Substitutions in a minibinder against a DUF2513 domain-containing protein

The starting design was a 76-residue minibinder with three helices, its first helix lying against a DUF2513 domain-containing protein from Pseudomonadota. All structures and binding effects described here were computed, not measured in a laboratory.

Target sequence: MKRDWDTVRDILTKLESLPSTDHYLSLGDFELTDVSDAYAISYHMELLIEAGLVEGKMSRVLGGGPINFTATRLTWTGHEFLSL

Starting design: MNKSSLSTAELINSFIFLFFLLMSMPDDDDDDDDDDDDELEKKVLSYLEKLKKENPDEFDKAYKKNKERAKKFLKQ

A model of the two together, with the target as the first chain:
Amino acid sequence: MKRDWDTVRDILTKLESLPSTDHYLSLGDFELTDVSDAYAISYHMELLIEAGLVEGKMSRVLGGGPINFTATRLTWTGHEFLSL
Amino acid sequence: MNKSSLSTAELINSFIFLFFLLMSMPDDDDDDDDDDDDELEKKVLSYLEKLKKENPDEFDKAYKKNKERAKKFLKQ
């Protein structure tokens, strides 16, 4: 699987841009050209949640599609990462 | 001082973990033509070196922990 630091930045930037803490990102909020883009976004979101940069949860679904998610905000660590 | 140490430890753990996950991805064979495009990667590496110099014991602890953590995560 391809390293994609640009995808990481895109996710974090979108979360930083949310109008308020009452909003969230899900897979449908990303402009997806095809299924491989959806898998890439889902995979990177899972990494960011696990690493503690994003507050959110993955919505596991049986059947093999890309795992959806509900991401609510950047953690303090996520903000620091964007400040690099 | 204690506040700074807690914040630093959190940063070290999160950035090392993320770095291992992204650097462990197997598709590096295509780097020949544009292997300098990852400015964020360079910034992360530079920052991790800074953290290691400033907090060597904390860095070594986080390195071992998050190397194993990343391996487990990638196994699914």

Along binder helix 1, Ser7 and Leu11 met target Trp76, Phe15 and Leu18 met target Phe81, and Phe19 and Leu22 met target Trp5. An aspartate-rich loop led to helix 2, which rested on target Trp5, Phe81 and Leu84. From helix 3, binder Arg69 and Phe73 reached target Glu50. Each mutant was built on and compared with the best design so far, called the template.

1. L18F with L40M had a positive predicted binding outlook. In helix 1, binder Phe18 kept the leucine's contacts with target Leu48 and Phe81 and added Val8, Leu47, Ala51 and Leu53, plausibly filling this hydrophobic pocket more fully. Binder Met40 kept the same partners, while the backbones of binder Leu22 and Met23 gained hydrogen bonds to target Arg3. Neither substitution could be credited alone, and both entered the template.

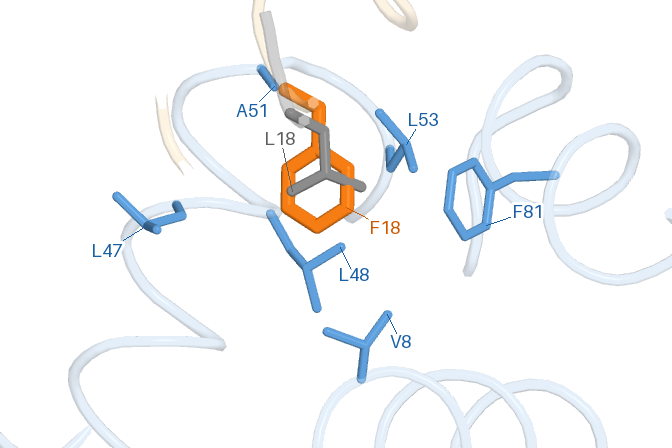
L18F among target Val8, Leu47, Leu48, Ala51, Leu53 and Phe81, with the old side chain gray, the new one orange and target residues blue. These views use one predicted model apiece and draw its polar contacts as dashes; the text goes by what most predictions agree on, which may be fewer bonds.

2. With M40F and F73V, the modelled complex seemed more loosely bound. Binder Phe40 lost the methionine's contact with target Arg9. Binder Val73 still touched target Glu50 but was apparently too short to reach Glu46 and Leu47 as the ring had.

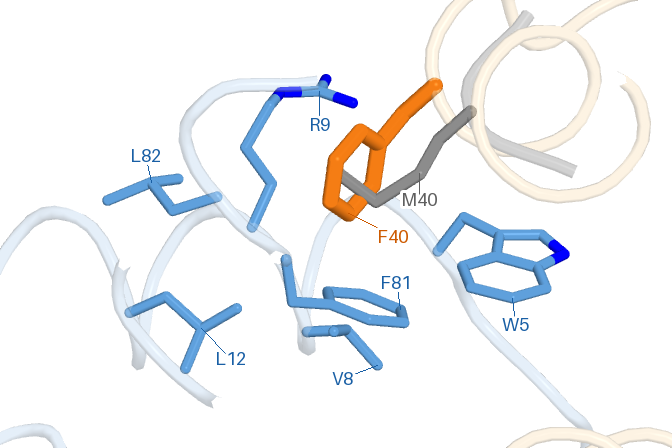
M40F beside target Trp5, Arg9 and Phe81.

3. For this binder, F15L, F17Y and F18N were predicted to hinder binding greatly. The mutant could not be placed reliably, so its contacts were unknown. Putting a polar amide where binder Phe18 had filled a hydrophobic pocket was one plausible cause.

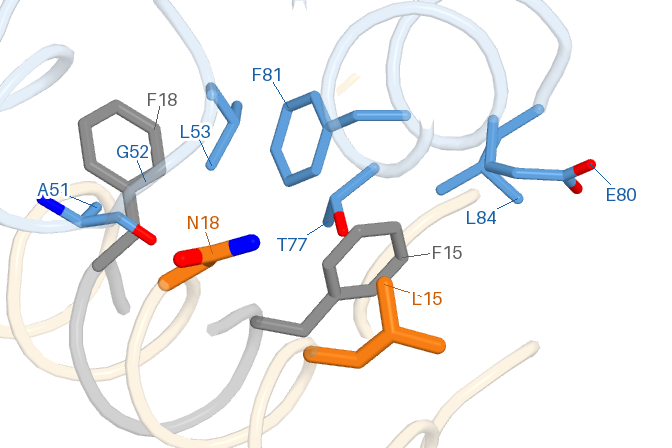
F18N and F15L near target Ala51, Leu53, Thr77, Glu80 and Phe81.

4. Put simply, F18A with D37L was predicted to make the binder stick much less tightly. Binder Ala18 reached only target Leu53, and binder Leu37 lost the aspartate's glancing contact with target Trp5 and Asp6. The binder shifted, and its Ser14 lost a hydrogen bond to the backbone of target Ala51. An underfilled pocket probably contributed.

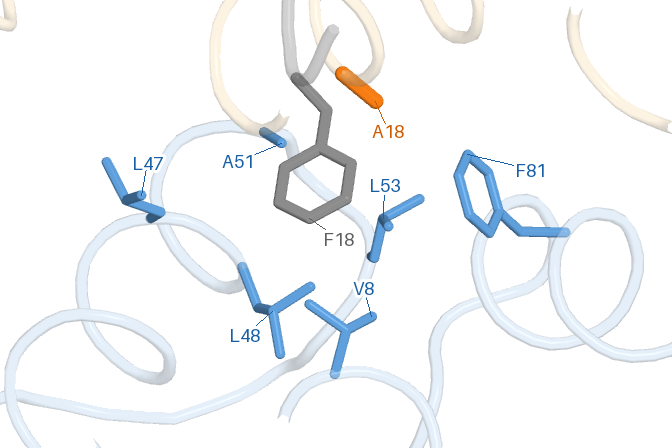
F18A among target Val8, Leu47, Leu48, Leu53 and Phe81.

5. The L22M, M25L and D27P mutant was computed to engage the target more strongly than the template did. Binder Met22 kept the leucine's contacts and, being longer, also reached target His44. Binder Leu25 gave up target Met1 and His44 but retained its backbone hydrogen bond to Arg3, while binder Pro27 lost the aspartate's salt bridge to that arginine. Proline may have stiffened the loop, though these mixed changes left the cause open. All three were carried forward.

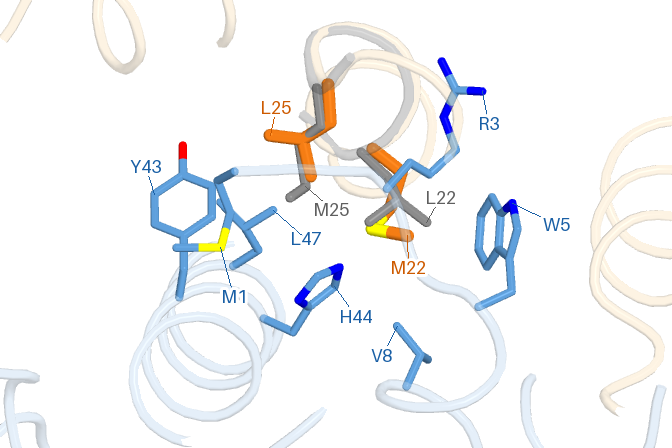
M25L and L22M near target Arg3, Trp5, Tyr43 and His44.

6. Versus the template, L11K with P26I and E41D was predicted to bind far worse. Binder Leu11 had lain against target Trp76, Thr77 and Glu80, whereas the charged lysine only grazed Thr77. Binder positions 22, 23 and 26 all lost their backbone hydrogen bonds to target Arg3, and a new salt bridge from binder Asp41 to that arginine apparently could not compensate.

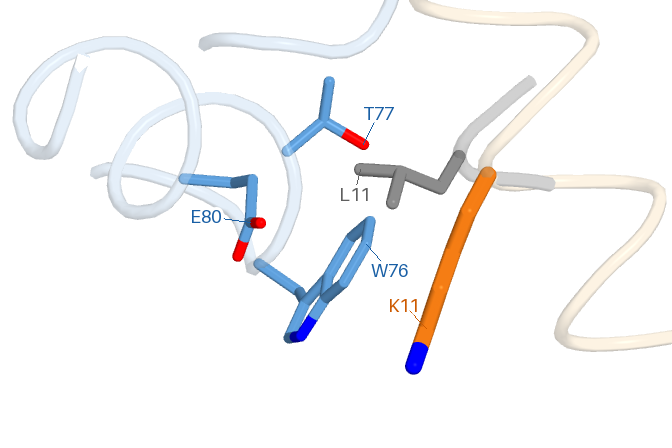
L11K beside target Trp76, Thr77 and Glu80.

7. L21F, D35P and E41P had a strongly negative computed binding outlook. Binder Leu21 had touched target Leu47, and binder Glu41 had hydrogen-bonded to target Trp5, but the mutant gave no dependable arrangement for comparison. Proline, which lacks a backbone amide hydrogen, may have disturbed helix 2 at position 41.

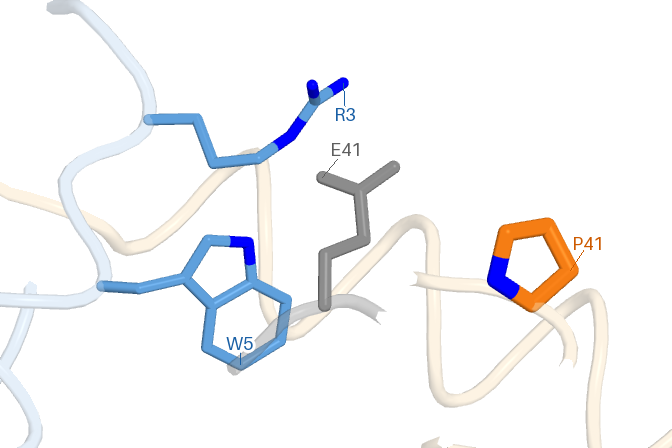
E41P near target Arg3 and Trp5, with the mutant laid onto the template's pose.

8. With L25I and D35N, the predicted complex seemed more loosely bound. Binder Ile25 kept the leucine's partners and added target Leu47, and binder position 35 made no lasting contact either way. Binder Pro26 lost touch with target Lys2, but the contacts did not clearly explain the decline.

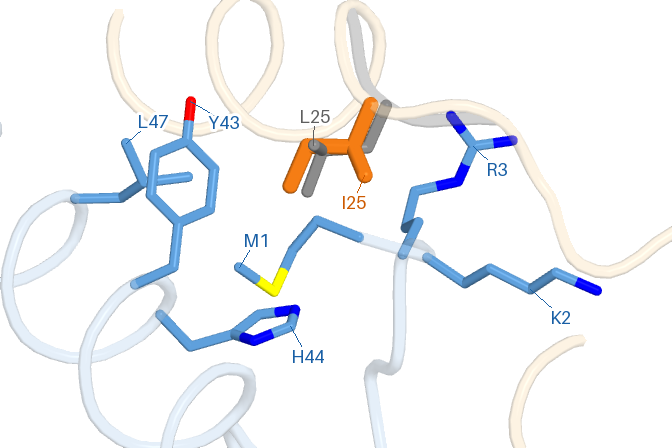
L25I near target Lys2, Arg3, Tyr43 and Leu47.

9. For this binder, F17P, K43E and R69K were expected to hinder binding severely. Binder Pro17 lost the ring's contacts with target Glu50 and Ala51, and binder Lys69 no longer brushed Glu50. Binder Glu43 lost the lysine's hydrogen bond to the backbone of target Leu84. Further losses at binder Ser7, Leu11 and Ser14 suggested that proline had distorted helix 1.

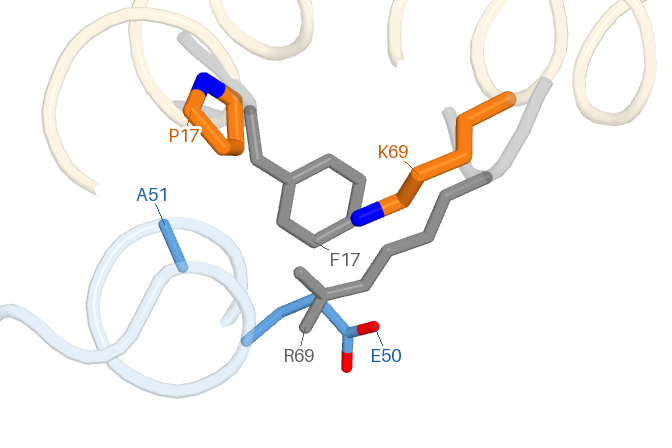
F17P and R69K beside target Glu50 and Ala51.

10. Put simply, S7T, F18M and P26D made the modelled binder stick much less tightly. Binder Thr7 still met target Trp76, but binder Met18 lost target Leu47 and Phe81. Binder Asp26 left the interface, and the backbone hydrogen bonds from binder positions 22, 23 and 26 to target Arg3 disappeared. As in mutant 6, this suggested that Pro26 had held the segment in shape.

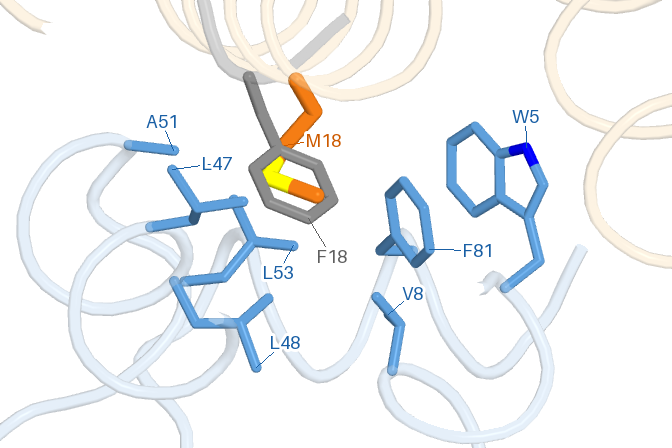
F18M among target Val8, Leu47, Leu48, Leu53 and Phe81.

11. The F17P, L25M and D35E mutant was predicted to engage the target far less strongly than the template did. Binder Met25 added target Met1 and Leu47, binder Arg69 formed a salt bridge with target Glu50, and binder Glu35 made no lasting contact. Binder Pro17 again lost target Glu50 and Ala51, making this helical proline the likeliest cause.

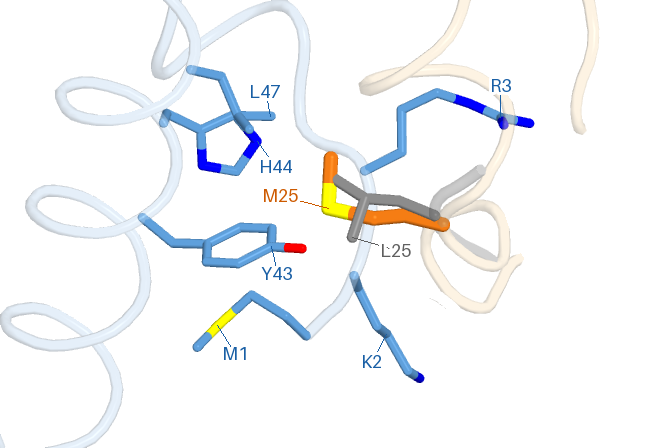
L25M near target Met1, Arg3, Tyr43 and Leu47.

12. Versus the template, F18L with M23L was computed to bind about equally well. Binder Leu18 covered much the same pocket, trading target Val8 for Trp5, which suggested that an aromatic ring was not essential. Binder Leu23 lost the methionine's packing against target Arg3 and Trp5 but kept its backbone hydrogen bond to Arg3. The template stayed unchanged.

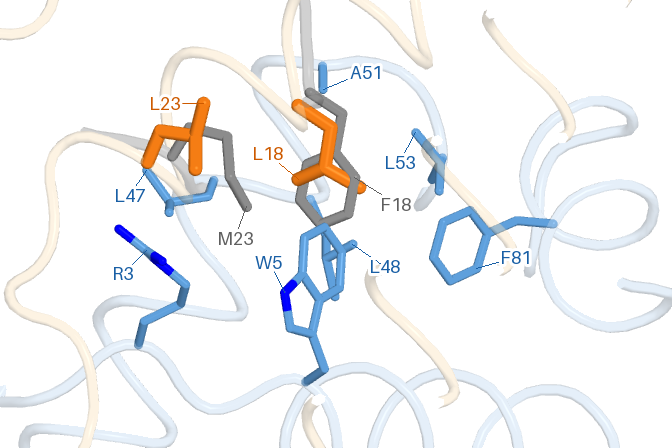
F18L and M23L near target Arg3, Trp5, Leu47 and Phe81.

13. L21W, D28H and D37H had a strongly negative predicted binding outlook. Binder Trp21 kept target Leu47 and added a hydrogen bond to target Tyr43, and both histidines touched target Asp4. Replacing binder Asp37 removed a close approach of like charges, but also its hydrogen bonds to the backbone of target Trp5 and Asp6. Binder Phe73 lost target Leu47, perhaps crowded out by the tryptophan.

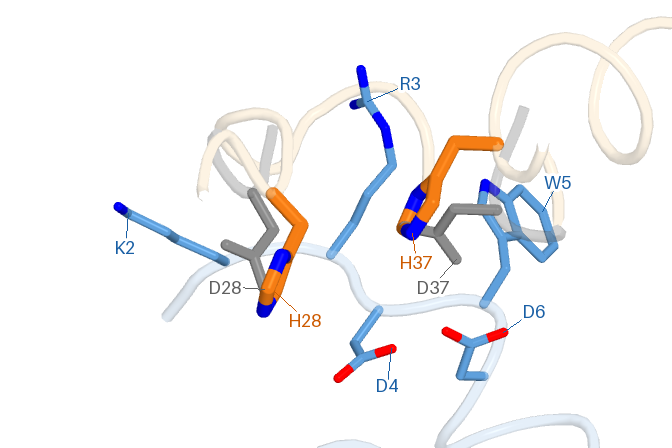
D37H and D28H near target Lys2, Arg3, Asp4, Trp5 and Asp6.

14. With S7K and F17L, the modelled complex seemed more tightly bound. Binder Lys7 lay against target Trp76 as the serine had, and binder Leu17 kept target Ala51 while giving up Glu50. The benefit may have been indirect, since binder Glu10 now hydrogen-bonded to target Trp76 and rested against it and Thr77. Both substitutions joined the template.

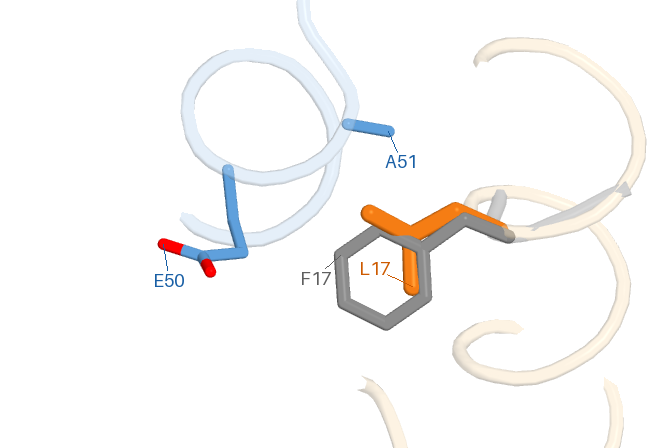
F17L beside target Glu50 and Ala51.

15. For this binder, L45I with F73K was predicted to hinder binding. Binder position 45 stayed outside the interface. Binder Lys73 gained a salt bridge with target Glu46 but lost the ring's hydrophobic contact with target Leu47, apparently a poor exchange. Binder Phe19 and Pro26 also lost target Trp5 and Lys2, respectively.

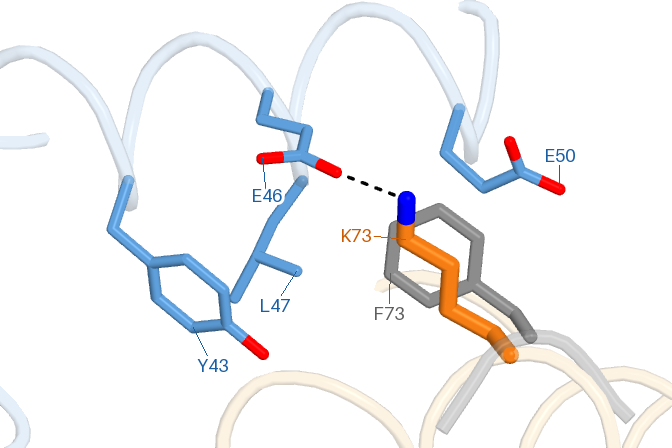
F73K near target Tyr43, Glu46, Leu47 and Glu50.

16. Put simply, M23S, Y47K and L51M left the modelled binder sticking about as before. Binder Ser23 shed the methionine's packing but kept the backbone hydrogen bond to target Arg3, again suggesting that this side chain mattered little. Binder Lys47 met target Leu84 as the tyrosine had, and binder position 51 remained out of contact. None was carried forward.

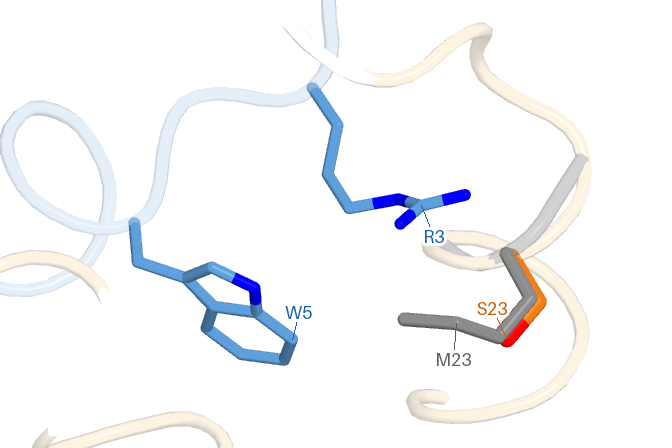
M23S beside target Arg3 and Trp5.

17. The D29E and F73K mutant was computed to engage the target less strongly than the template did. Binder Glu29, like the aspartate, only skimmed target Lys2. Binder Lys73 again exchanged target Leu47 for a salt bridge with Glu46, and such surface ion pairs often gain little because water competes for both charges.

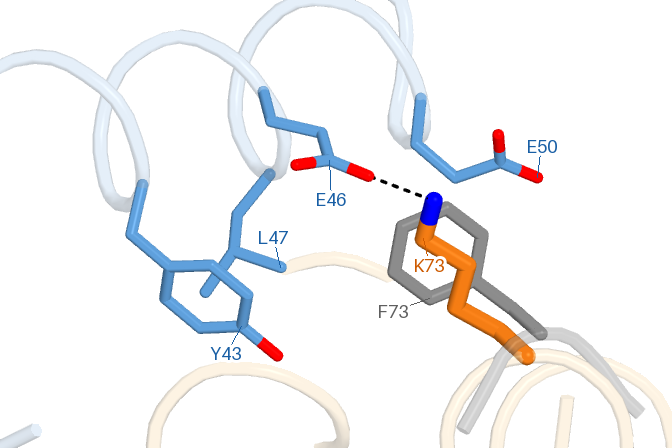
F73K beside target Tyr43, Glu46, Leu47 and Glu50.

18. Versus the template, S4E with F73K was predicted to bind worse. Binder position 4 had no lasting target contact before or after, and binder Lys73 once more paired with target Glu46 and lost Leu47. The same decline with three different companion substitutions pointed to F73K, although it was never tried alone.

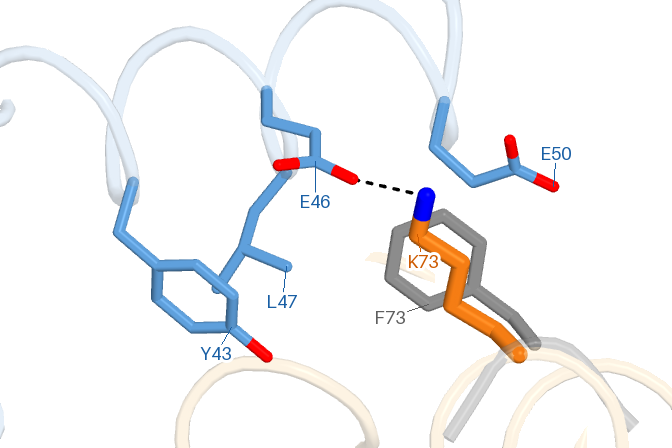
F73K with target Tyr43, Glu46, Leu47 and Glu50.

The best design overall was mutant 14, carrying S7K, F17L, L18F, L22M, M25L, D27P and L40M. It was predicted to bind far better than the starting design, and its interface was modelled with confidence.

Final design: MNKSSLKTAELINSFILFFFLMMSLPPDDDDDDDDDDDEMEKKVLSYLEKLKKENPDEFDKAYKKNKERAKKFLKQ

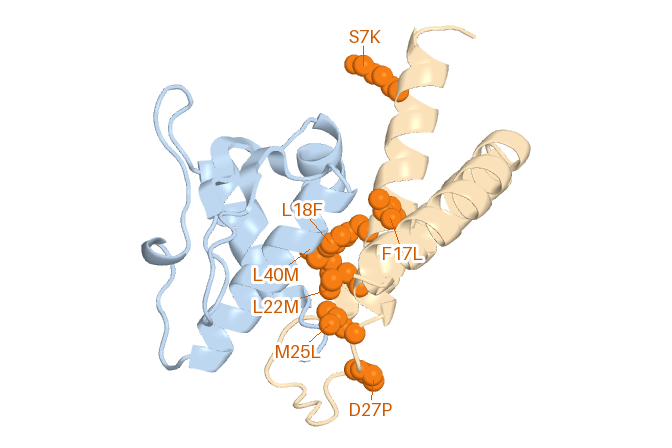
The whole final complex, with the target pale blue, the binder pale orange and side chains that differ from the start as orange spheres.

Against this target, the predictions favor an unbroken first helix with a hydrophobic face. Binder position 18 suits phenylalanine or leucine, reaching target Leu47, Leu48, Leu53 and Phe81. Around it, they favor binder Leu11 and Glu10 at target Trp76, binder Phe15 at target Phe81, and leucines at binder positions 17 and 21 over target Ala51 and Leu47. Flexible, nonpolar methionines at binder positions 22 and 40 suit the surface around target Trp5.

They also favor backbone hydrogen bonds to target Arg3 from binder positions 22, 23, 25 and 26, with proline at 26 and latitude in the side chain at 23. At binder position 73, a ring reaching target Leu47 is preferred to valine or lysine. Because the substitutions came in groups, the cautions are inferences: avoid proline within the binder's helices, small or polar residues at 18, lysine at 11, bulky aromatics at 21, and trading hydrophobic contact for a surface salt bridge.